Q: What are the starting sequences, and how does the binder sit on its target?

A: The target is a DUF5082 domain-containing protein from Bacillus coahuilensis: MERQLKRRKYLAEAETLEQYVRQLQRSMDDFQDSAVLFQTAHRDYTPGWTGQARDAYESTISELEKSESIVHTVYEELVAEVHEEMDRLRSKAEGLR

The starting minibinder is: MKNISKLLSNLSFLRKEISKVLKKDSKIGKINEIFIELLMKLLIKKVKLTIVLKKIRFRIEDKDEDEDDDEEEDEEEFEEFEKEFKEFEKD

Co-folded model of the target and the binder:
Amino acid sequence: MERQLKRRKYLAEAETLEQYVRQLQRSMDDFQDSAVLFQTAHRDYTPGWTGQARDAYESTISELEKSESIVHTVYEELVAEVHEEMDRLRSKAEGLR
Amino acid sequence: MKNISKLLSNLSFLRKEISKVLKKDSKIGKINEIFIELLMKLLIKKVKLTIVLKKIRFRIEDKDEDEDDDEEEDEEEFEEFEKEFKEFEKD
Repeated sequence: MERQLKRRKYLAEAETLEQYVRQLQRSMDDFQDSAVLFQTAHRDYTPGWTGQARDAYESTISELEKSESIVHTVYEELVAEVHEEMDRLRSKAEGLR
Repeated sequence: MKNISKLLSNLSFLRKEISKVLKKDSKIGKINEIFIELLMKLLIKKVKLTIVLKKIRFRIEDKDEDEDDDEEEDEEEFEEFEKEFKEFEKD
């Protein structure tokens, strides 16, 4: 009785983490879509803009690109760690069959 | 800025769902918080830059200083975003 309740708990937790990963992937997709929209605005609105303010803007864009690379790296790590935890939970549940 | 509200809802869901299984101070919980913080900072920066781009476009097109309804709309959008962001931080 208690063994089967614990088994169900582990499986439910793994399922919750699976939904978490799917939402994480959707969030990253939405974020990447916004990056495309931003590039479109950049292309459409910067022609003719020059000067020190434009130079500061371009420097900020460069920092943004570096930060986006870091975000992607953290995202990959998070997905990998959650998948490892899901595997661990499912192995625990299997041992309680 | 409807995409911002959707993203904020997604981030709130991520924080809530992971807390059901793992403590915030776990390895995964810490990485999730780092991810959320980085993404929020990028989103704020993108919103600010988009507003700058709109203001610059209007100045280059010689929009004049009189009826800047678009400028007021952009500032209202940024203020709305800041309110939503502050509510997200309370969670």

All structures and changes in binding described here come from computation, not experiment. Two binder helices lie along the largely helical target. The first runs past target residues Glu13 to Asp30. The second stretches from the target's Glu81 and Glu85, across a hydrophobic strip that includes Phe31 and Phe38, to Tyr45 and Trp49. Every replacement is made in the binder and judged against the baseline, the best design so far.

Q: What should Leu49→Ser do to target engagement?

A: Engagement is predicted to weaken, so the starting design remains the baseline. Leu49, on the second helix, nestles among the target's Phe38, Tyr57, Thr60 and Leu64. With serine, the binder shifts and position 49 ends up against target Leu78 instead. A small polar side chain probably cannot anchor the helix in that mostly hydrophobic patch.

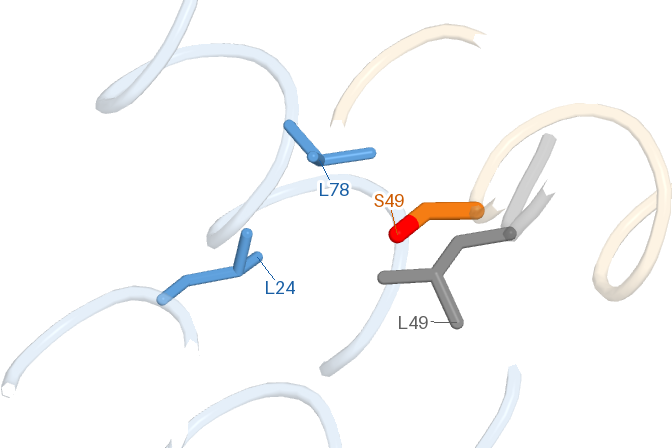
Leu49→Ser with target Leu24 and Leu78, the old binder laid onto the new pose, showing the old side chain in gray, the new in orange and target residues in blue. Throughout, dashed lines are the polar contacts of just the one model drawn; the text goes by what most predictions agree on, which may be fewer bonds.

Q: Which way does affinity move with Val21→Glu?

A: Downward, in the prediction. Val21, late in the first helix, rests against the target's Glu13, Thr16 and Leu17. A glutamate there might be repelled by Glu13 and would suit Leu17 poorly, but this variant has no reliable modelled placement, so that explanation is tentative.

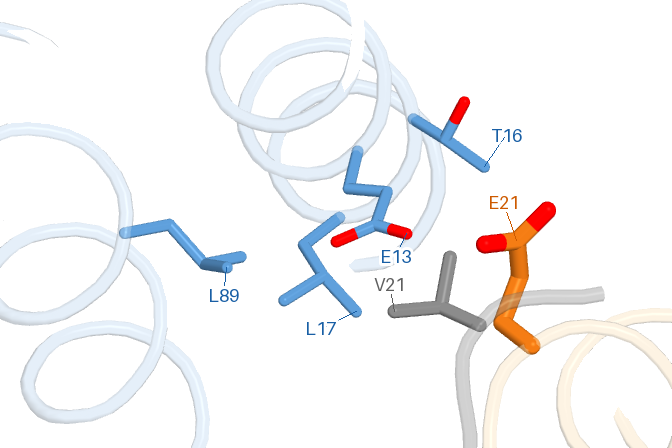
Val21→Glu with target Glu13, Thr16, Leu17 and Leu89.

Q: Is the Asn32→His variant a stronger binder?

A: Yes, it is predicted to be stronger, and it becomes the baseline. Asn32, on the second helix, hydrogen-bonds to target Tyr20 and lies against both Tyr20 and Leu78. Histidine keeps the bond and the Tyr20 contact but leaves Leu78, while binder Ile31 picks up target Glu81. A polar ring may complement the tyrosine better than an amide does.

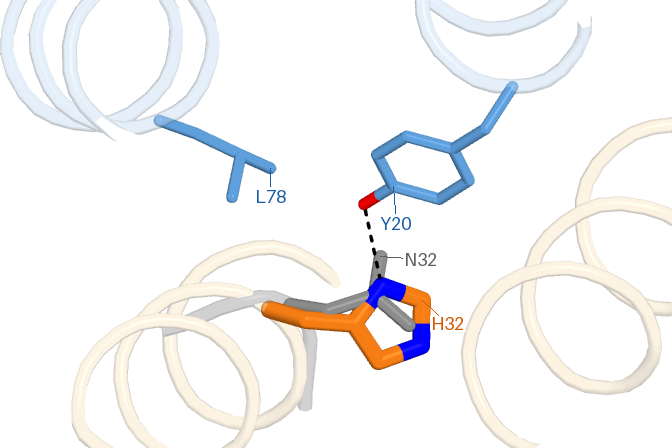
Asn32→His with target Tyr20 and Leu78.

Q: Does Phe13→Tyr + Arg57→Ile strengthen the binder's hold?

A: No, computed binding stays roughly where it is, and neither replacement is kept. On the first helix, Tyr13 meets target Gln23 just as phenylalanine does. On the second, Ile57 still leans on target Tyr45 but cannot form arginine's hydrogen bond to it. That bond seems dispensable, unless the two replacements offset each other.

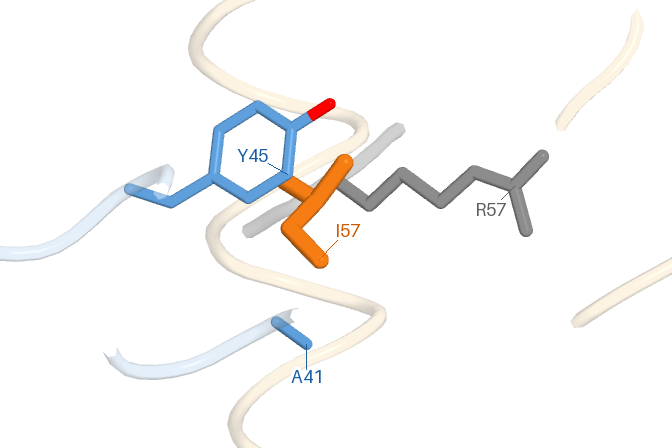
Arg57→Ile with target Ala41 and Tyr45.

Q: Would Leu22→Phe leave binding unaffected?

A: No, binding is expected to drop. Leu22, in the loop between the helices, only grazes the target's Leu17 and Glu85. Phenylalanine presses against both, but the binder's Ile28, Ile31 and Val52 lose their contacts with target Glu85, Glu81 and Trp49, respectively. The bulkier ring may improve its own fit at the second helix's expense.

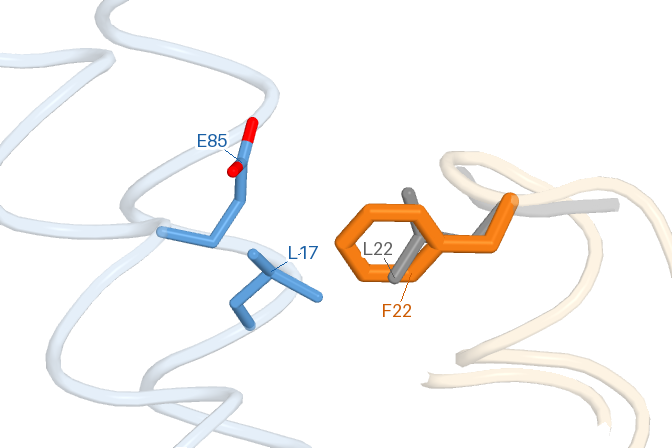
Leu22→Phe with target Leu17 and Glu85.

Q: What happens to binding in the Asn10→Leu variant?

A: It likely goes down. Asn10, on the first helix, hydrogen-bonds to the target's Gln23 and Asp30. Leucine can do neither and settles against Ser27, while binder Val52 and Leu53 lose contacts farther away. This polar stretch of the target appears to prefer a polar partner at position 10.

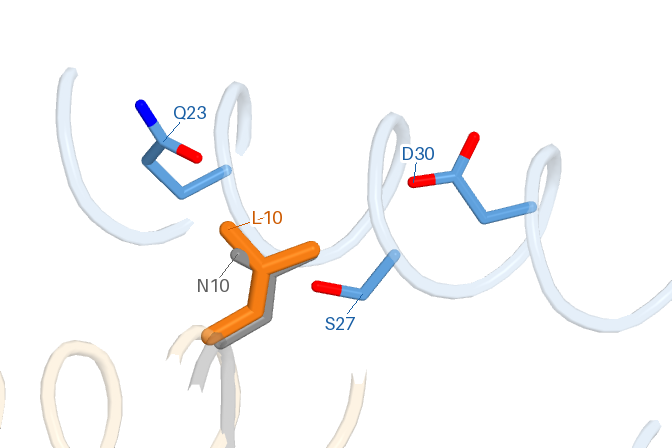
Asn10→Leu with target Gln23, Ser27 and Asp30.

Q: What is the likely consequence of Lys27→His?

A: Probably no change in engagement, so the baseline keeps its lysine. Lys27, early in the second helix, lies along target Glu81 and forms a salt bridge with it. Histidine preserves the contact without the bridge. The charge pair seems to add little, perhaps because water competes for both partners.

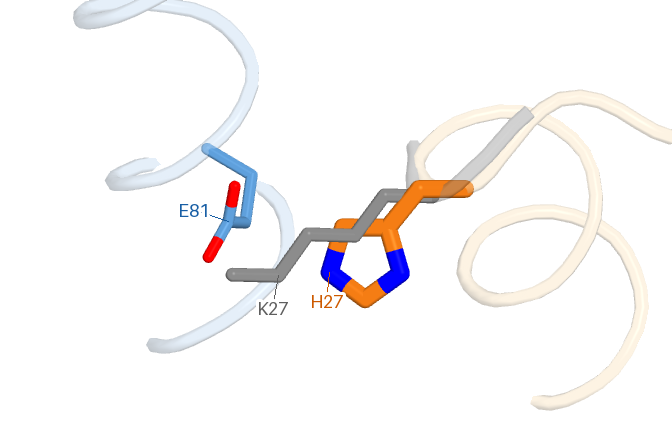
Lys27→His with target Glu81.

Q: In which direction does Glu17→His + His32→Ile take affinity?

A: Sharply downward, by prediction. Position 17, on the first helix, only brushes the target with either side chain. Ile32 lies against target Tyr20 and Leu78 but gives up histidine's hydrogen bond to Tyr20, and several first-helix contacts rearrange. Losing that bond, which asparagine also makes, is a plausible cause, though neither replacement is seen alone.

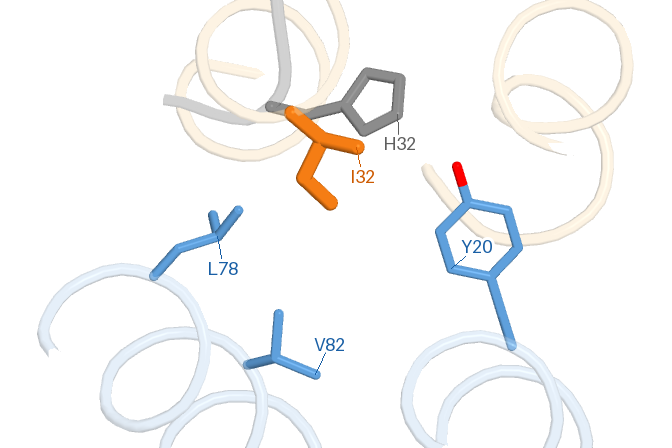
His32→Ile with target Tyr20, Leu78 and Val82.

Q: Does Ile60→Arg make a stronger binder?

A: Yes, predicted binding is stronger, and this design becomes the baseline, carrying His32 with it. Ile60, far along the second helix, scarcely reaches the target's Tyr45 and Pro47. Arginine hydrogen-bonds to the backbone of both, where a target helix gives way to a loop. Such places often expose carbonyl oxygens, which probably suit this long hydrogen-bond donor.

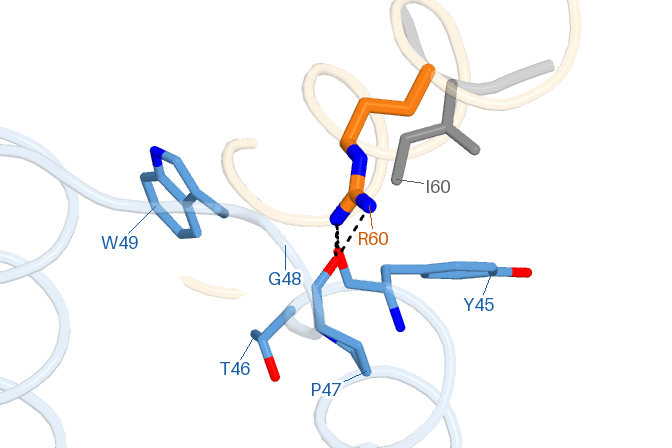
Ile60→Arg with target Tyr45, Thr46, Pro47, Gly48 and Trp49.

Q: Does Thr50→Ile tighten the hold on the target?

A: No, modelled binding gets weaker. Threonine and isoleucine at this second-helix position both just skim target Phe38, and binder Ile34 even gains a contact with target Val74. The contacts do not explain the decline.

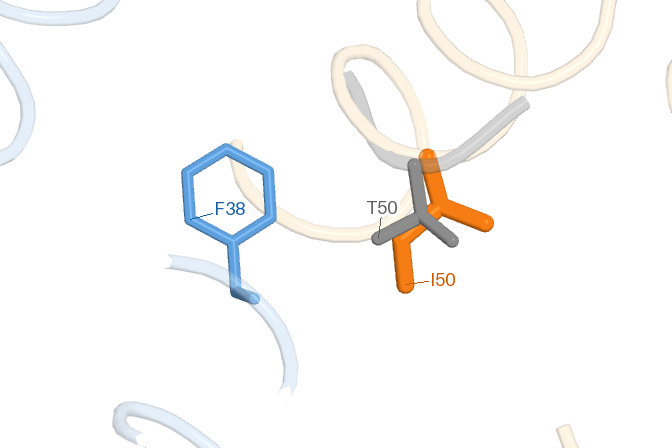
Thr50→Ile with target Phe38.

Q: Is it true that Ile28→Trp + Lys45→His would leave binding unaffected?

A: No, predicted binding falls steeply. Both positions are on the second helix: Ile28 fits against the target's Glu81, Val82 and Glu85, while Lys45 has only glancing contact with Glu63, Leu64 and Ser67. Tryptophan may be too large for isoleucine's place, but the variant's position on the target is uncertain, and the two effects cannot be separated.

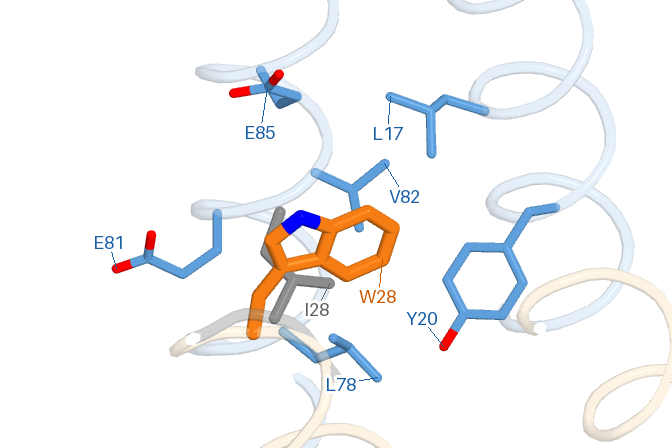
Ile28→Trp with target Leu17, Tyr20, Leu78, Glu81, Val82 and Glu85.

Q: What becomes of binding with Leu7→Gln + Lys27→Gln?

A: It likely goes down a long way. Leu7, on the first helix, sits against target Ser27, whereas Gln7 makes only faint contact with Asp30, Phe31 and Ser34. Gln27 trades the salt bridge with target Glu81 for a hydrogen bond. Since histidine at 27 loses that bridge harmlessly, suspicion falls on the loss of hydrophobic packing at 7, although the pair cannot prove it.

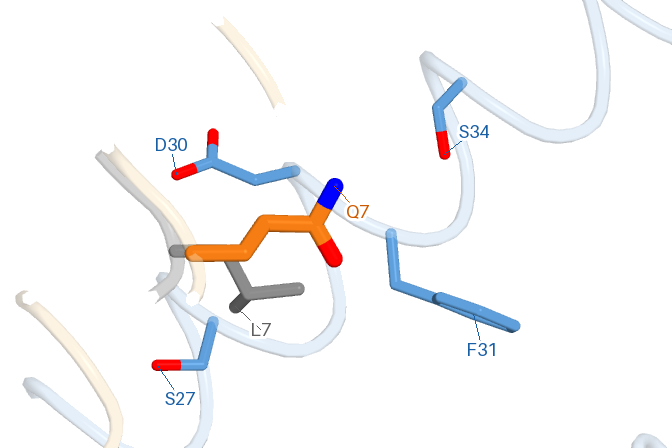
Leu7→Gln with target Ser27, Asp30, Phe31 and Ser34.

Q: How should Leu7→Phe affect engagement?

A: Engagement is expected to stay about the same, and leucine remains in the baseline. Phenylalanine exchanges leucine's contact with target Ser27 for one with the aromatic Phe31. Meanwhile, binder Lys6 loses its salt bridge to target Asp30, and binder Asn10 its hydrogen bond to target Gln23. Gains and losses may cancel, and either hydrophobic side chain seems acceptable here.

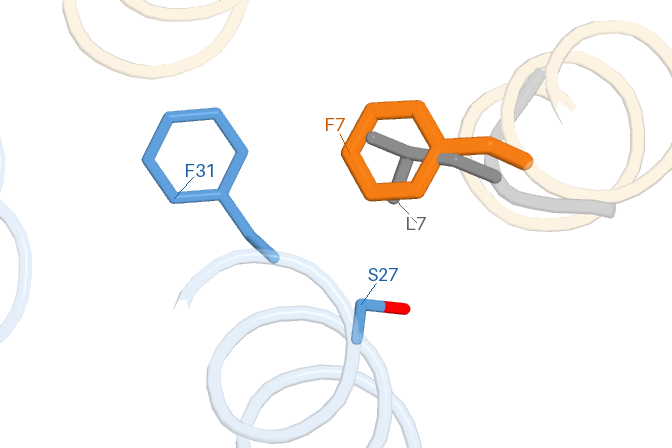
Leu7→Phe with target Ser27 and Phe31.

Q: Which way does Ile18→Gln move affinity?

A: Downward, according to the prediction. Ile18, on the first helix, lies against the ring of target Tyr20, while glutamine finds no lasting partner. The neighbouring binder residues Glu17 and Lys20 also come away from target Tyr20 and Thr16. A hydrophobic side chain here probably helps seat this end of the helix.

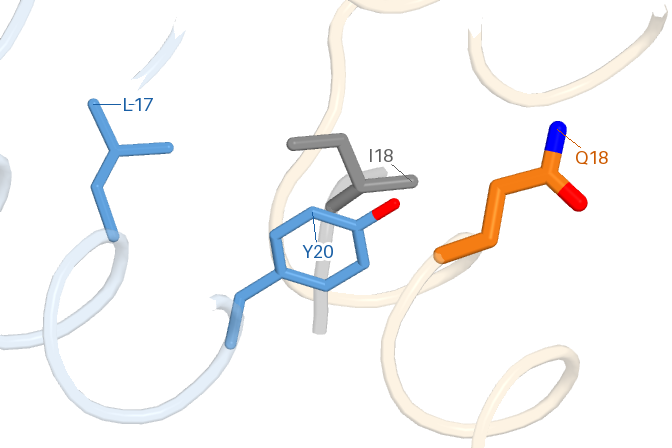
Ile18→Gln with target Leu17 and Tyr20.

Q: Is the Glu17→Trp + Lys27→Tyr variant a stronger binder?

A: No, it is predicted to be weaker. In this baseline Glu17 rests on target Tyr20, while tryptophan lies against Gln19 and Gln23 instead. Tyr27 stays on target Glu81 without a salt bridge. Elsewhere, binder Asn10 loses its hydrogen bond to target Gln23, and binder Arg60 its bond to the target's Tyr45 backbone. The large rings may disturb the overall seating, but neither can be singled out.

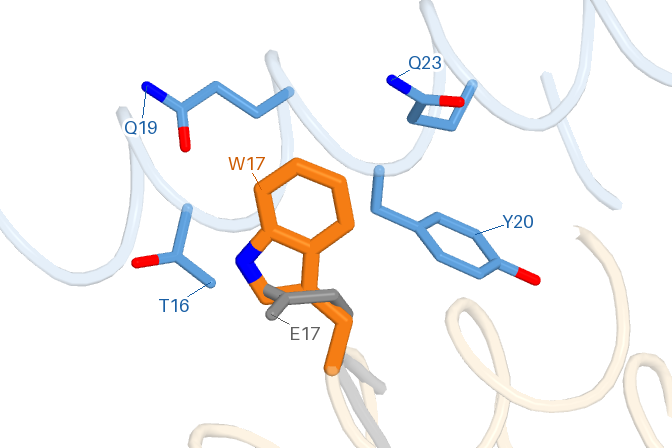
Glu17→Trp with target Thr16, Gln19, Tyr20 and Gln23.

Q: Does Lys2→Val + Leu14→Tyr strengthen the hold?

A: Yes, computed binding strengthens, and both replacements join His32 and Arg60 in the baseline. Lys2, ahead of the first helix, has no stable contact, whereas valine meets target Ser34. Within that helix, Leu14 touches the target's Tyr20, Gln23 and Leu24; tyrosine keeps Tyr20 and Gln23 and exchanges Leu24 for Gln19. Binder Leu11 now reaches target Leu24 and Ser27, and binder Ile18 reaches target Leu17. This broader packing may outweigh the loss of the binder's Lys6 salt bridge and Asn10 hydrogen bond to Gln23. The credit belongs to the pair.

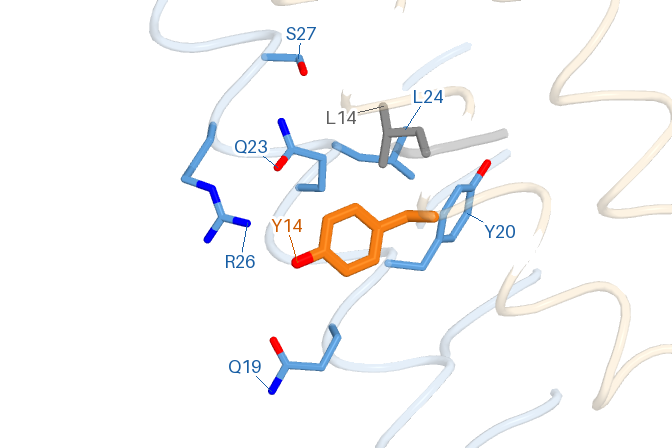
Leu14→Tyr with target Gln19, Tyr20, Gln23, Leu24, Arg26 and Ser27.

Q: Would Tyr14→Asp leave binding unaffected?

A: No, binding is expected to drop heavily, so tyrosine stays. Aspartate still touches target Tyr20 and Gln23 but no longer Gln19, and the binder's Leu11 and Ile18 lose target Leu24 and Leu17. Since both leucine and tyrosine serve here, the position probably needs a substantial nonpolar surface, which a short, charged side chain lacks.

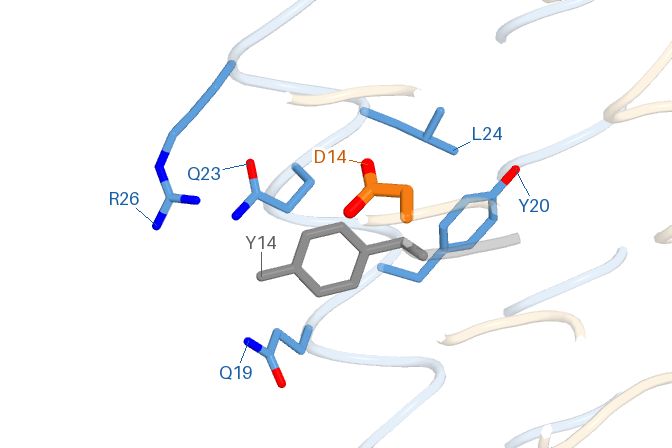
Tyr14→Asp with target Gln19, Tyr20, Gln23, Leu24 and Arg26.

Q: Which design comes out best overall?

A: The one carrying Lys2→Val + Leu14→Tyr + Asn32→His + Ile60→Arg. Its predicted binding is far better than that of the starting design, and its interface is modelled with confidence.

Its sequence is: MVNISKLLSNLSFYRKEISKVLKKDSKIGKIHEIFIELLMKLLIKKVKLTIVLKKIRFRREDKDEDEDDDEEEDEEEFEEFEKEFKEFEKD

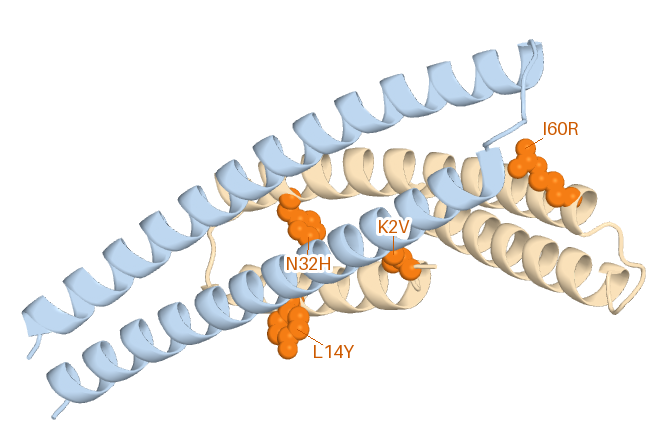
The whole final complex, with the target in pale blue, the binder in pale orange and the side chains that differ from the start as orange spheres.

Q: What does this target want from a binder?

A: The predictions favor continuous hydrophobic packing along both helices, with a few well-placed hydrogen bonds. On the binder's first helix, that means leucine or phenylalanine at 7, polar asparagine at 10, and tyrosine at 14, which arrives together with Val2. Ile18 and Val21 then cover the target's Tyr20 and Leu17.

On the second helix, they favor Leu49 against target Phe38 and Tyr57, histidine at 32 to bond with target Tyr20, and arginine at 60 to reach the backbone of target Tyr45 and Pro47. The binder's Phe35, Leu42 and Leu53 also pack extensively, though no replacement tests them. The Lys27 salt bridge and Arg57 hydrogen bond appear more negotiable.

The predictions argue against small polar, amide or acidic replacements at the packing positions 14, 18, 21 and 49, and against leucine at 10. Extra hydrophobic bulk is no sure gain either, as Phe22 and Ile50 show. Gln7, Trp17, Trp28 and Ile32 also deserve caution, although each appears only alongside another replacement.